The starting design was a 73-residue helical minibinder, modelled against a DUF1499 domain-containing protein from Bacillaceae.

Target sequence: MGKQYLGVKDGRLAECPNSPNCVSTQTDQSDKQMEPLPFHGDLNSTKETLKKVLQEMERTKVEIEEEHYIHALVVTKLLRFKDDVEFYLDDSSQQVHFRSASRTGYSDMGVNRKRMKAFADAYYGYVEKEARS

Starting design: QLSEAELRELADMAEAELDEIFSQHPGLVGAYRKKRKKYRSSSSSSSLYEDVMFLARFLEFIELEIKEMKRQQ

The binder's third helix made most of the contacts. Its early turns lay against a target loop carrying Leu78 and Leu79, its middle met the target's Phe81, Asp83 and Met109, and its far end ran along the target helix bearing Lys114 and Arg115. The binder's first helix also reached the leucine loop, and its second touched Met109. Every structure and every effect on binding described here was computed, not measured.

## Mutant 1: Ala56Leu

Ala56, in the binder's third helix, rested against the target's Leu78 and Leu79. With leucine in its place, predicted binding was reduced. The larger side chain touched the target's Leu78, Arg80 and Phe81, but the binder's Val52 lost contact with Leu79. The extra bulk probably disturbed the fit against the loop, and the starting design remained the running best.

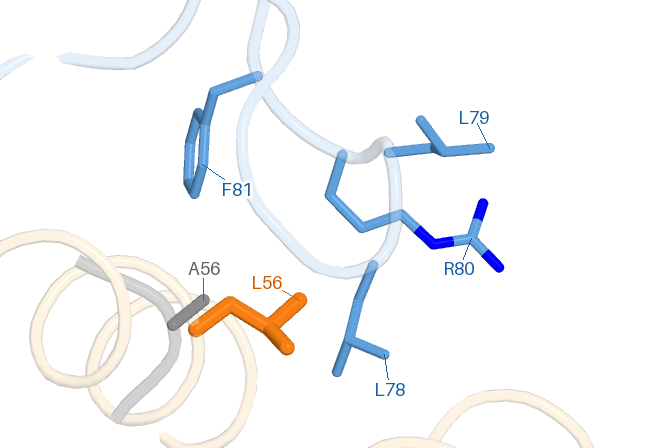
Ala56Leu beside the target's Leu78, Leu79, Arg80 and Phe81, with the old side chain gray, the new one orange and target residues blue. In every panel, a dashed line is a polar contact in that particular model; the text follows the consensus of the predictions, so the two can differ.

## Mutant 2: Glu68Ile

Near the end of the third helix, Glu68 formed a salt bridge with the target's Lys114. The isoleucine mutant was far more likely to bind, by the model, and became the running best. Ile68 lay against Lys114, Lys117 and Ala118 of the target helix, while the binder's Arg71 gained contacts with Asp121 and Ala122. Lysine has a long hydrocarbon stem beneath its charge, so lysines beside an alanine can offer a nonpolar surface. Covering it may have helped seat this end of the binder in this design.

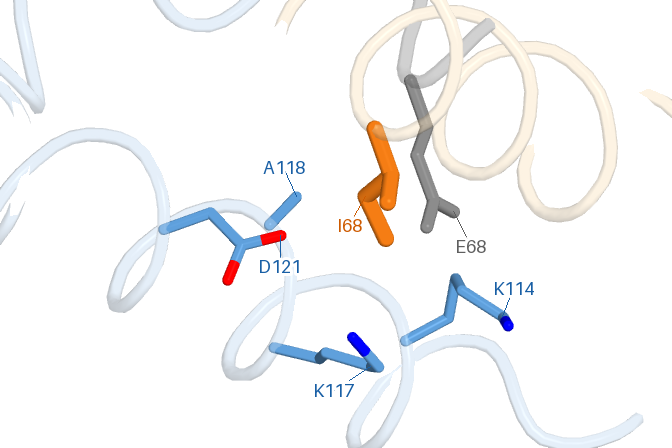
Glu68Ile with the target's Lys114, Lys117, Ala118 and Asp121.

## Mutant 3: Ala56Asp

With Ile68 carried forward, the binder's Ala56, next to the target's Leu78 and Leu79, was changed to aspartate. Predicted affinity rose, and this mutant became the running best.

Asp56 kept both leucine contacts and formed hydrogen bonds to the target's Thr76 and to the backbone of Lys77, Leu78 and Leu79. Nearby, the binder's Tyr49 gained contact with Leu79 and its Val52 with Leu78, although its Glu60 lost a salt bridge to the target's Arg59. Loops often leave backbone NH groups without partners, and a short carboxylate can accept hydrogen bonds from several at once. That probably explains why a charged residue suited a site flanked by leucines.

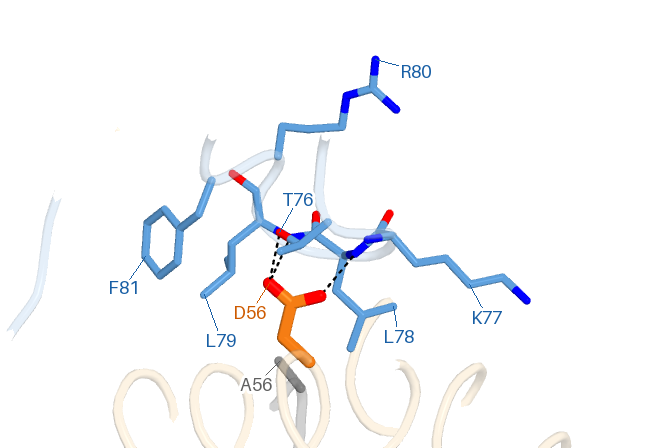
Ala56Asp beside the target segment from Thr76 to Phe81.

## Mutant 4: Ile68Val

In the running best, Ile68 touched the target's Lys114 and Ala118. Shortening it to valine left predicted binding essentially unchanged. Val68 still reached Ala118 but not Lys114, suggesting that the contact with the lysine was dispensable here. Isoleucine was kept.

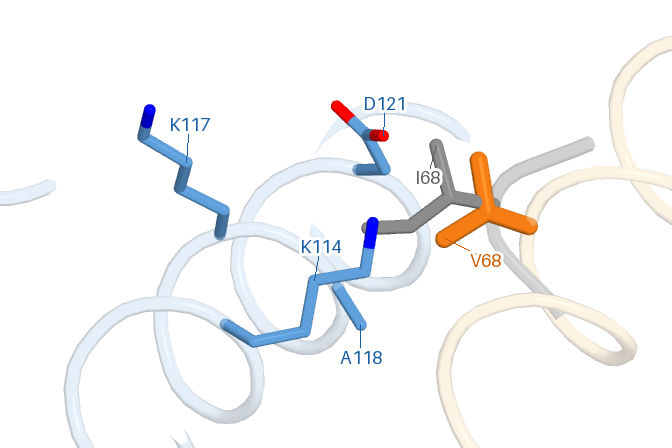
Ile68Val facing the target's Lys114, Lys117, Ala118 and Asp121.

## Mutant 5: Leu2Phe

Leu2, in a loop at the start of the binder, only grazed the target's Leu79. A phenylalanine there made the design neither more nor less likely to bind, by the model. The ring made fuller contact with Leu79, but packing from a possibly mobile chain end seemed to be worth little. The change was not adopted.

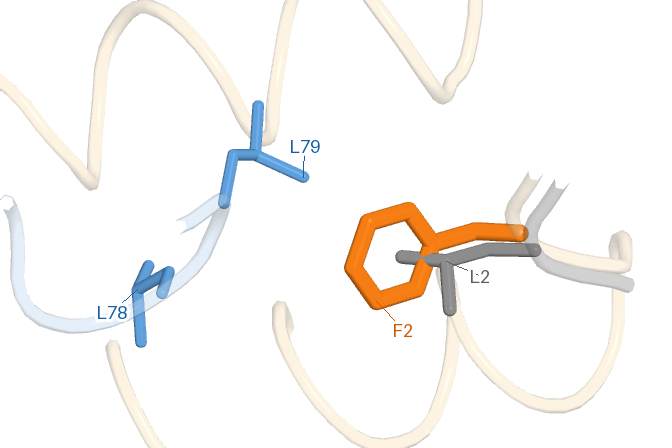
Leu2Phe near the target's Leu78 and Leu79.

## Mutant 6: Phe61Tyr

Midway along the third helix, Phe61 lay against the target's Val111 and Lys114. When it became tyrosine, predicted affinity held about level. Tyr61 kept the Lys114 contact and lost the one with Val111, and its hydroxyl gained no hydrogen bond to the target. Either ring appeared adequate against the lysine, and phenylalanine stayed.

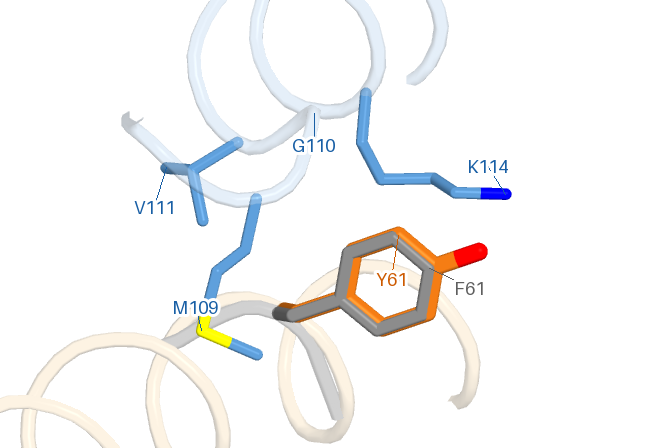
Phe61Tyr with the target's Met109, Gly110, Val111 and Lys114.

## Mutant 7: Glu17Asp

Glu17, in the binder's first helix, was paired with the target's Lys77 in a salt bridge. The aspartate mutant was expected to bind about as well as the running best and did not replace it. Asp17 made the same bridge, probably because the flexible lysine could adjust to a shorter partner.

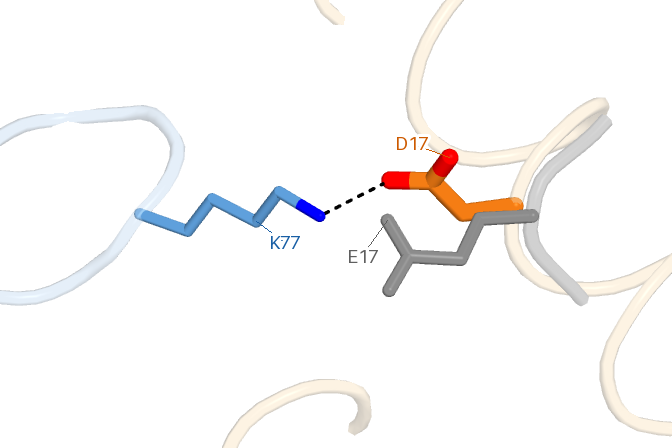
Glu17Asp opposite the target's Lys77.

## Mutant 8: Glu60Ile

The binder's Glu60 had mixed surroundings: it touched the target's Val111 and formed a salt bridge with Arg115, but also sat near the negative charge of Asp83. Predicted binding was much the same with isoleucine. Ile60 made nonpolar contact with the target's Thr76 and Val111. Removing the charge took away an attraction and a repulsion together, and the effects may have cancelled. Glu60 was retained.

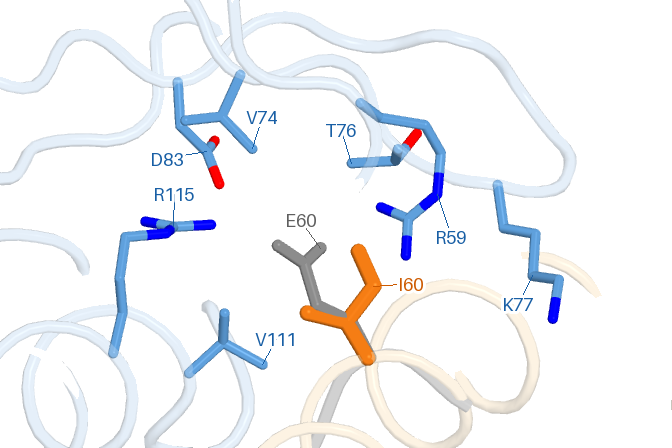
Glu60Ile among the target's Arg59, Thr76, Asp83, Val111 and Arg115.

## Mutant 9: Ile68Glu

This change returned the binder's Ile68, which lay on the target's Lys114 and Ala118, to the original glutamate. Predicted affinity hardly moved, and Ile68 stayed in the running best. Glu68 restored the salt bridge with Lys114, while the binder's Lys67 lost a hydrogen bond to the backbone of the target's Glu56.

The opposite change had brought a large predicted gain, and the contacts do not explain the mismatch. The design now carried Asp56, however, which may have steadied it enough to make position 68 matter less. The value of a change can depend on the sequence around it.

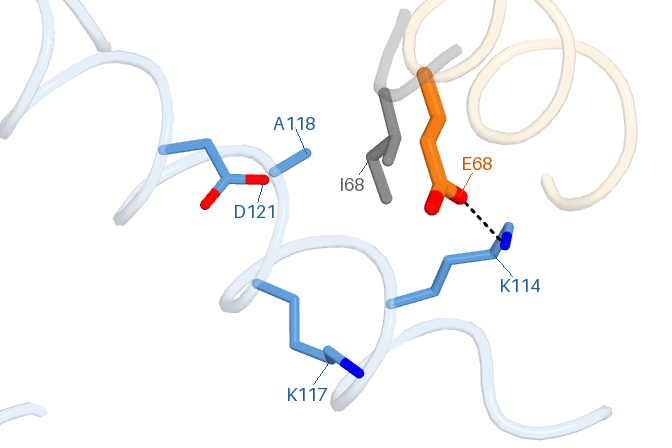
Ile68Glu with the target's Lys114, Lys117, Ala118 and Asp121.

## Mutant 10: Glu63Ile

Glu63, in the third helix, made a salt bridge with Arg59 in a target loop. The isoleucine mutant was about as likely to bind, by the model, and was set aside. Ile63 had no lasting contact with the target, so the bridge had apparently contributed little. That is common for exposed charge pairs, which compete with water.

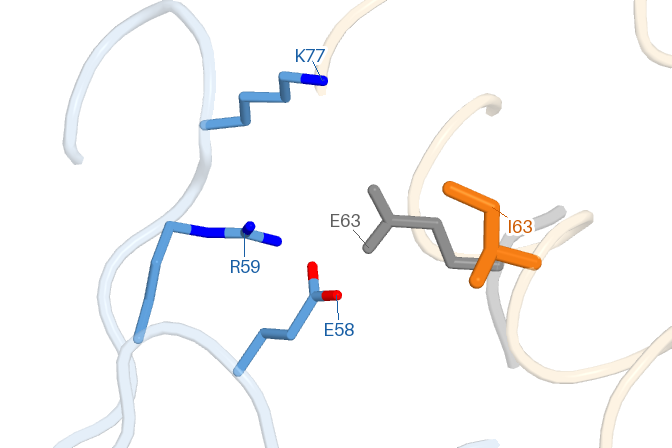
Glu63Ile near the target's Glu58, Arg59 and Lys77.

## Mutant 11: Glu63Thr

The binder's Glu63, still paired with the target's Arg59, was next changed to the small, polar threonine. No clear shift in predicted binding followed. Thr63 only brushed the target's Glu58. Since both a nonpolar and a polar replacement gave up the bridge without evident cost, this position seemed permissive. The running best kept glutamate.

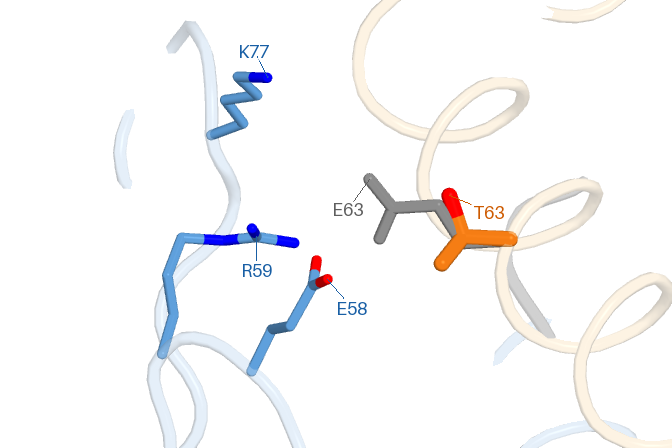
Glu63Thr near the target's Glu58, Arg59 and Lys77.

## Mutant 12: Ile68Gln

Glutamine replaced the binder's Ile68, where it met the target's Lys114 and Ala118. The mutant was expected to be neither a stronger nor a weaker binder, so isoleucine remained. Gln68 formed hydrogen bonds to the target's Lys114 and Asp121. With Asp56 present, this site evidently accepted nonpolar packing, a salt bridge or hydrogen bonding about equally.

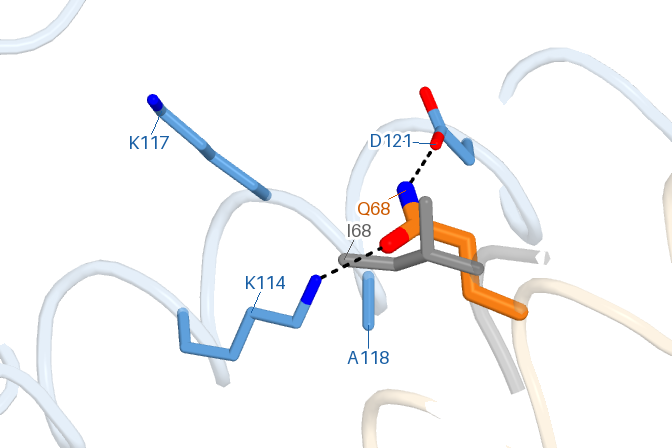
Ile68Gln facing the target's Lys114, Lys117, Ala118 and Asp121.

## Mutant 13: Val52Tyr

Val52, one helical turn before the binder's Asp56, nestled against the target's Leu78 and Leu79. With tyrosine there, predicted affinity fell sharply, and the mutant was dropped. Tyr52 touched only Leu79, and the binder's Phe58 lost contact with the target's Met109. These losses look modest for so large an effect, but the ring was probably too big for a place where the helix came close to the loop.

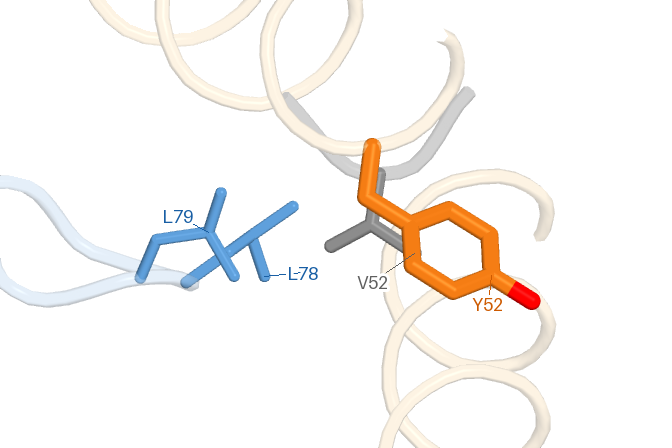
Val52Tyr against the target's Leu78 and Leu79.

## Mutant 14: Arg71Lys

Close to the binder's C-terminus, Arg71 leaned on the target's Asp121 and Ala122. Changing it to lysine left predicted binding practically unchanged. Lys71 kept the positive charge but only skimmed the target's Asp121, Ala122 and Gly125, suggesting that close packing at this edge mattered little. Arginine was kept.

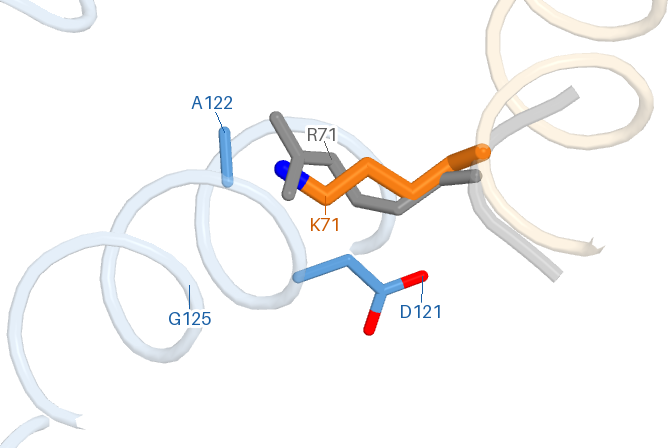
Arg71Lys beside the target's Asp121, Ala122 and Gly125.

## Mutant 15: Leu10Trp

From the binder's first helix, Leu10 reached the target's Leu78. The tryptophan mutant was expected to be a weaker binder and was not carried forward. Trp10 touched both Leu78 and Leu79, but the binder's Leu59 lost its own contact with Leu78. The large ring may have disrupted the group of side chains around that leucine, at a cost that outweighed the added contact.

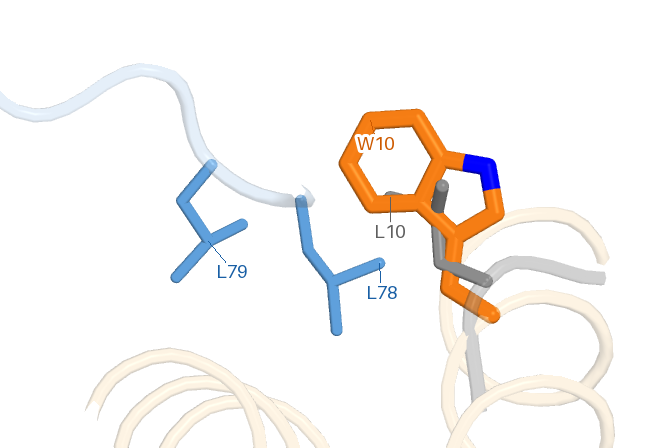
Leu10Trp against the target's Leu78 and Leu79.

## Mutant 16: Tyr49Phe

Tyr49, early in the third helix, rested on the target's Leu79. Removing its hydroxyl to give phenylalanine made no real difference to predicted affinity. Phe49 lay on the same leucine, which suggests that the ring supplied the contact and the hydroxyl was optional. Tyrosine stayed.

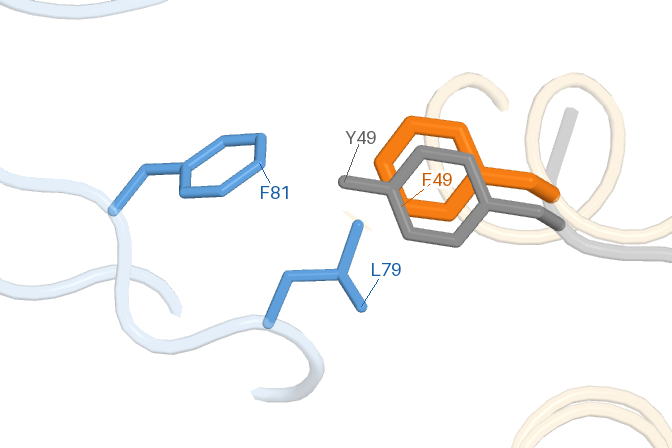
Tyr49Phe with the target's Leu79 and Phe81.

## Mutant 17: Phe54Met

The binder's Phe54 was one of several side chains around the target's Met109. With methionine instead, the design was about equally likely to bind, by the model, and the running best stood. Met54 kept the contact, while the binder's Tyr39 gained one with Met109 and its Lys35 lost one. The flexible target methionine seemed able to accommodate either nonpolar partner.

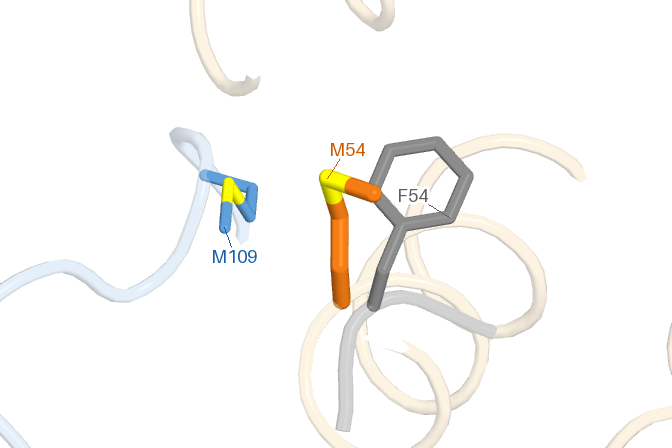
Phe54Met next to the target's Met109.

## Mutant 18: Leu59Ile

Leu59, in the binder's third helix, lay against the target's Leu78. Predicted binding was little changed by its isomer, isoleucine. Ile59 made only glancing contact with the target's Lys77 and Leu78, while the binder's Glu17 added packing against Lys77. Loosening this one contact was apparently tolerable, but with no gain, leucine was retained.

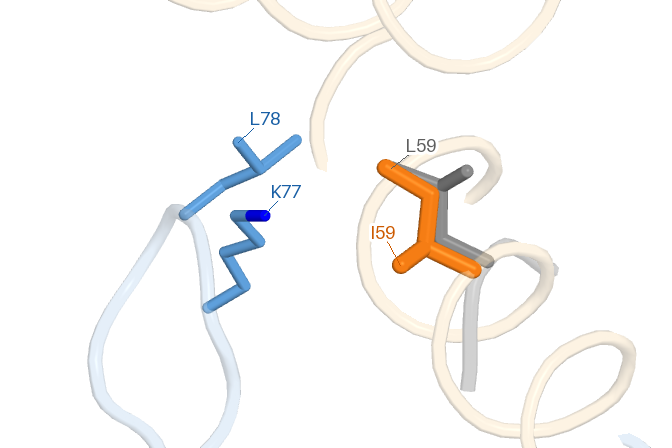
Leu59Ile beside the target's Lys77 and Leu78.

## Mutant 19: Asp56Ile

The binder's Asp56 touched the target's Leu78 and Leu79 and was hydrogen-bonded to Thr76 and the loop backbone. When isoleucine took its place, predicted affinity fell, so aspartate stayed. Ile56 touched the target's Leu78, Leu79 and Phe81, but the hydrogen bonds were gone, and the binder's Tyr49 and Val52 lost their contacts with the loop. As with leucine earlier, a bulky nonpolar residue here seemed to unsettle its neighbours while offering the backbone no partner.

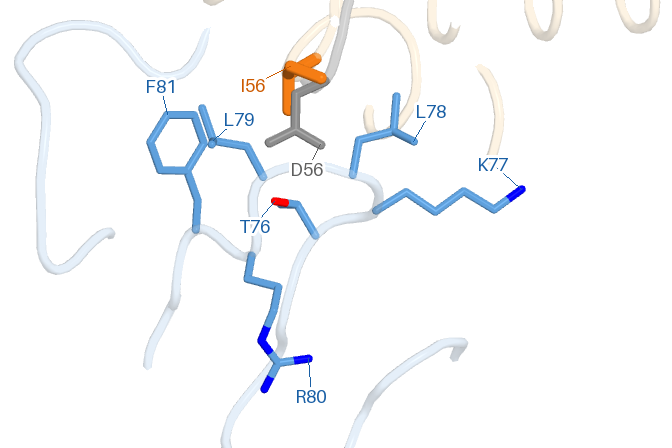
Asp56Ile beside the target segment from Thr76 to Phe81.

## The final design

The best design overall was mutant 3, which combined Glu68Ile and Ala56Asp. It was expected to be a far stronger binder than the starting design, and its interface was modelled with confidence.

Final design: QLSEAELRELADMAEAELDEIFSQHPGLVGAYRKKRKKYRSSSSSSSLYEDVMFLDRFLEFIELEIKIMKRQQ

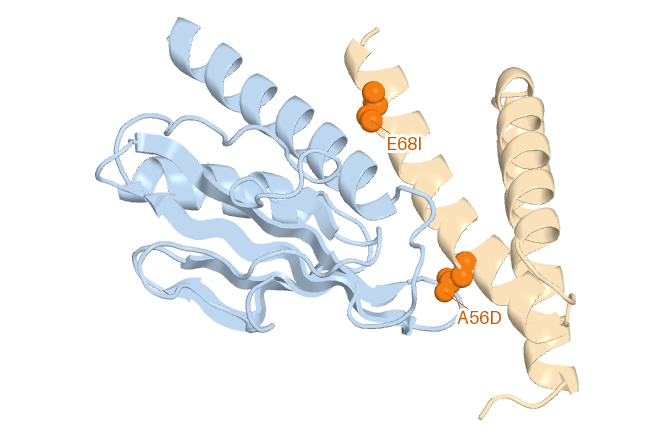
The whole final complex, with the target pale blue, the binder pale orange and the side chains that differ from the start as orange spheres.

## What this target wants

The predictions were most demanding around the target loop from Thr76 to Leu79. They favored aspartate at binder position 56, hydrogen-bonded to Thr76 and the backbone, with modestly sized nonpolar neighbours such as Val52 and Leu10 against the target's leucines. They argued against extra bulk here: leucine or isoleucine at 56, tryptophan at 10 and, above all, tyrosine at 52.

Along the target helix, the predictions favored isoleucine at binder position 68 over the starting glutamate, although valine, glutamine and glutamate did about as well once Asp56 was present. Either phenylalanine or tyrosine served at binder positions 49 and 61, phenylalanine or methionine at 54, and either acidic residue at 17. The binder's Met53 on the target's Phe81, and its Arg57 bonded to the target's Asp83 and Ser102, also carried the modelled interface but were never varied. Binder positions 2, 59, 60, 63 and 71 tolerated the changes tried. Overall, the predictions favored a polar partner for the loop's backbone and a close, uncrowded fit around its leucines.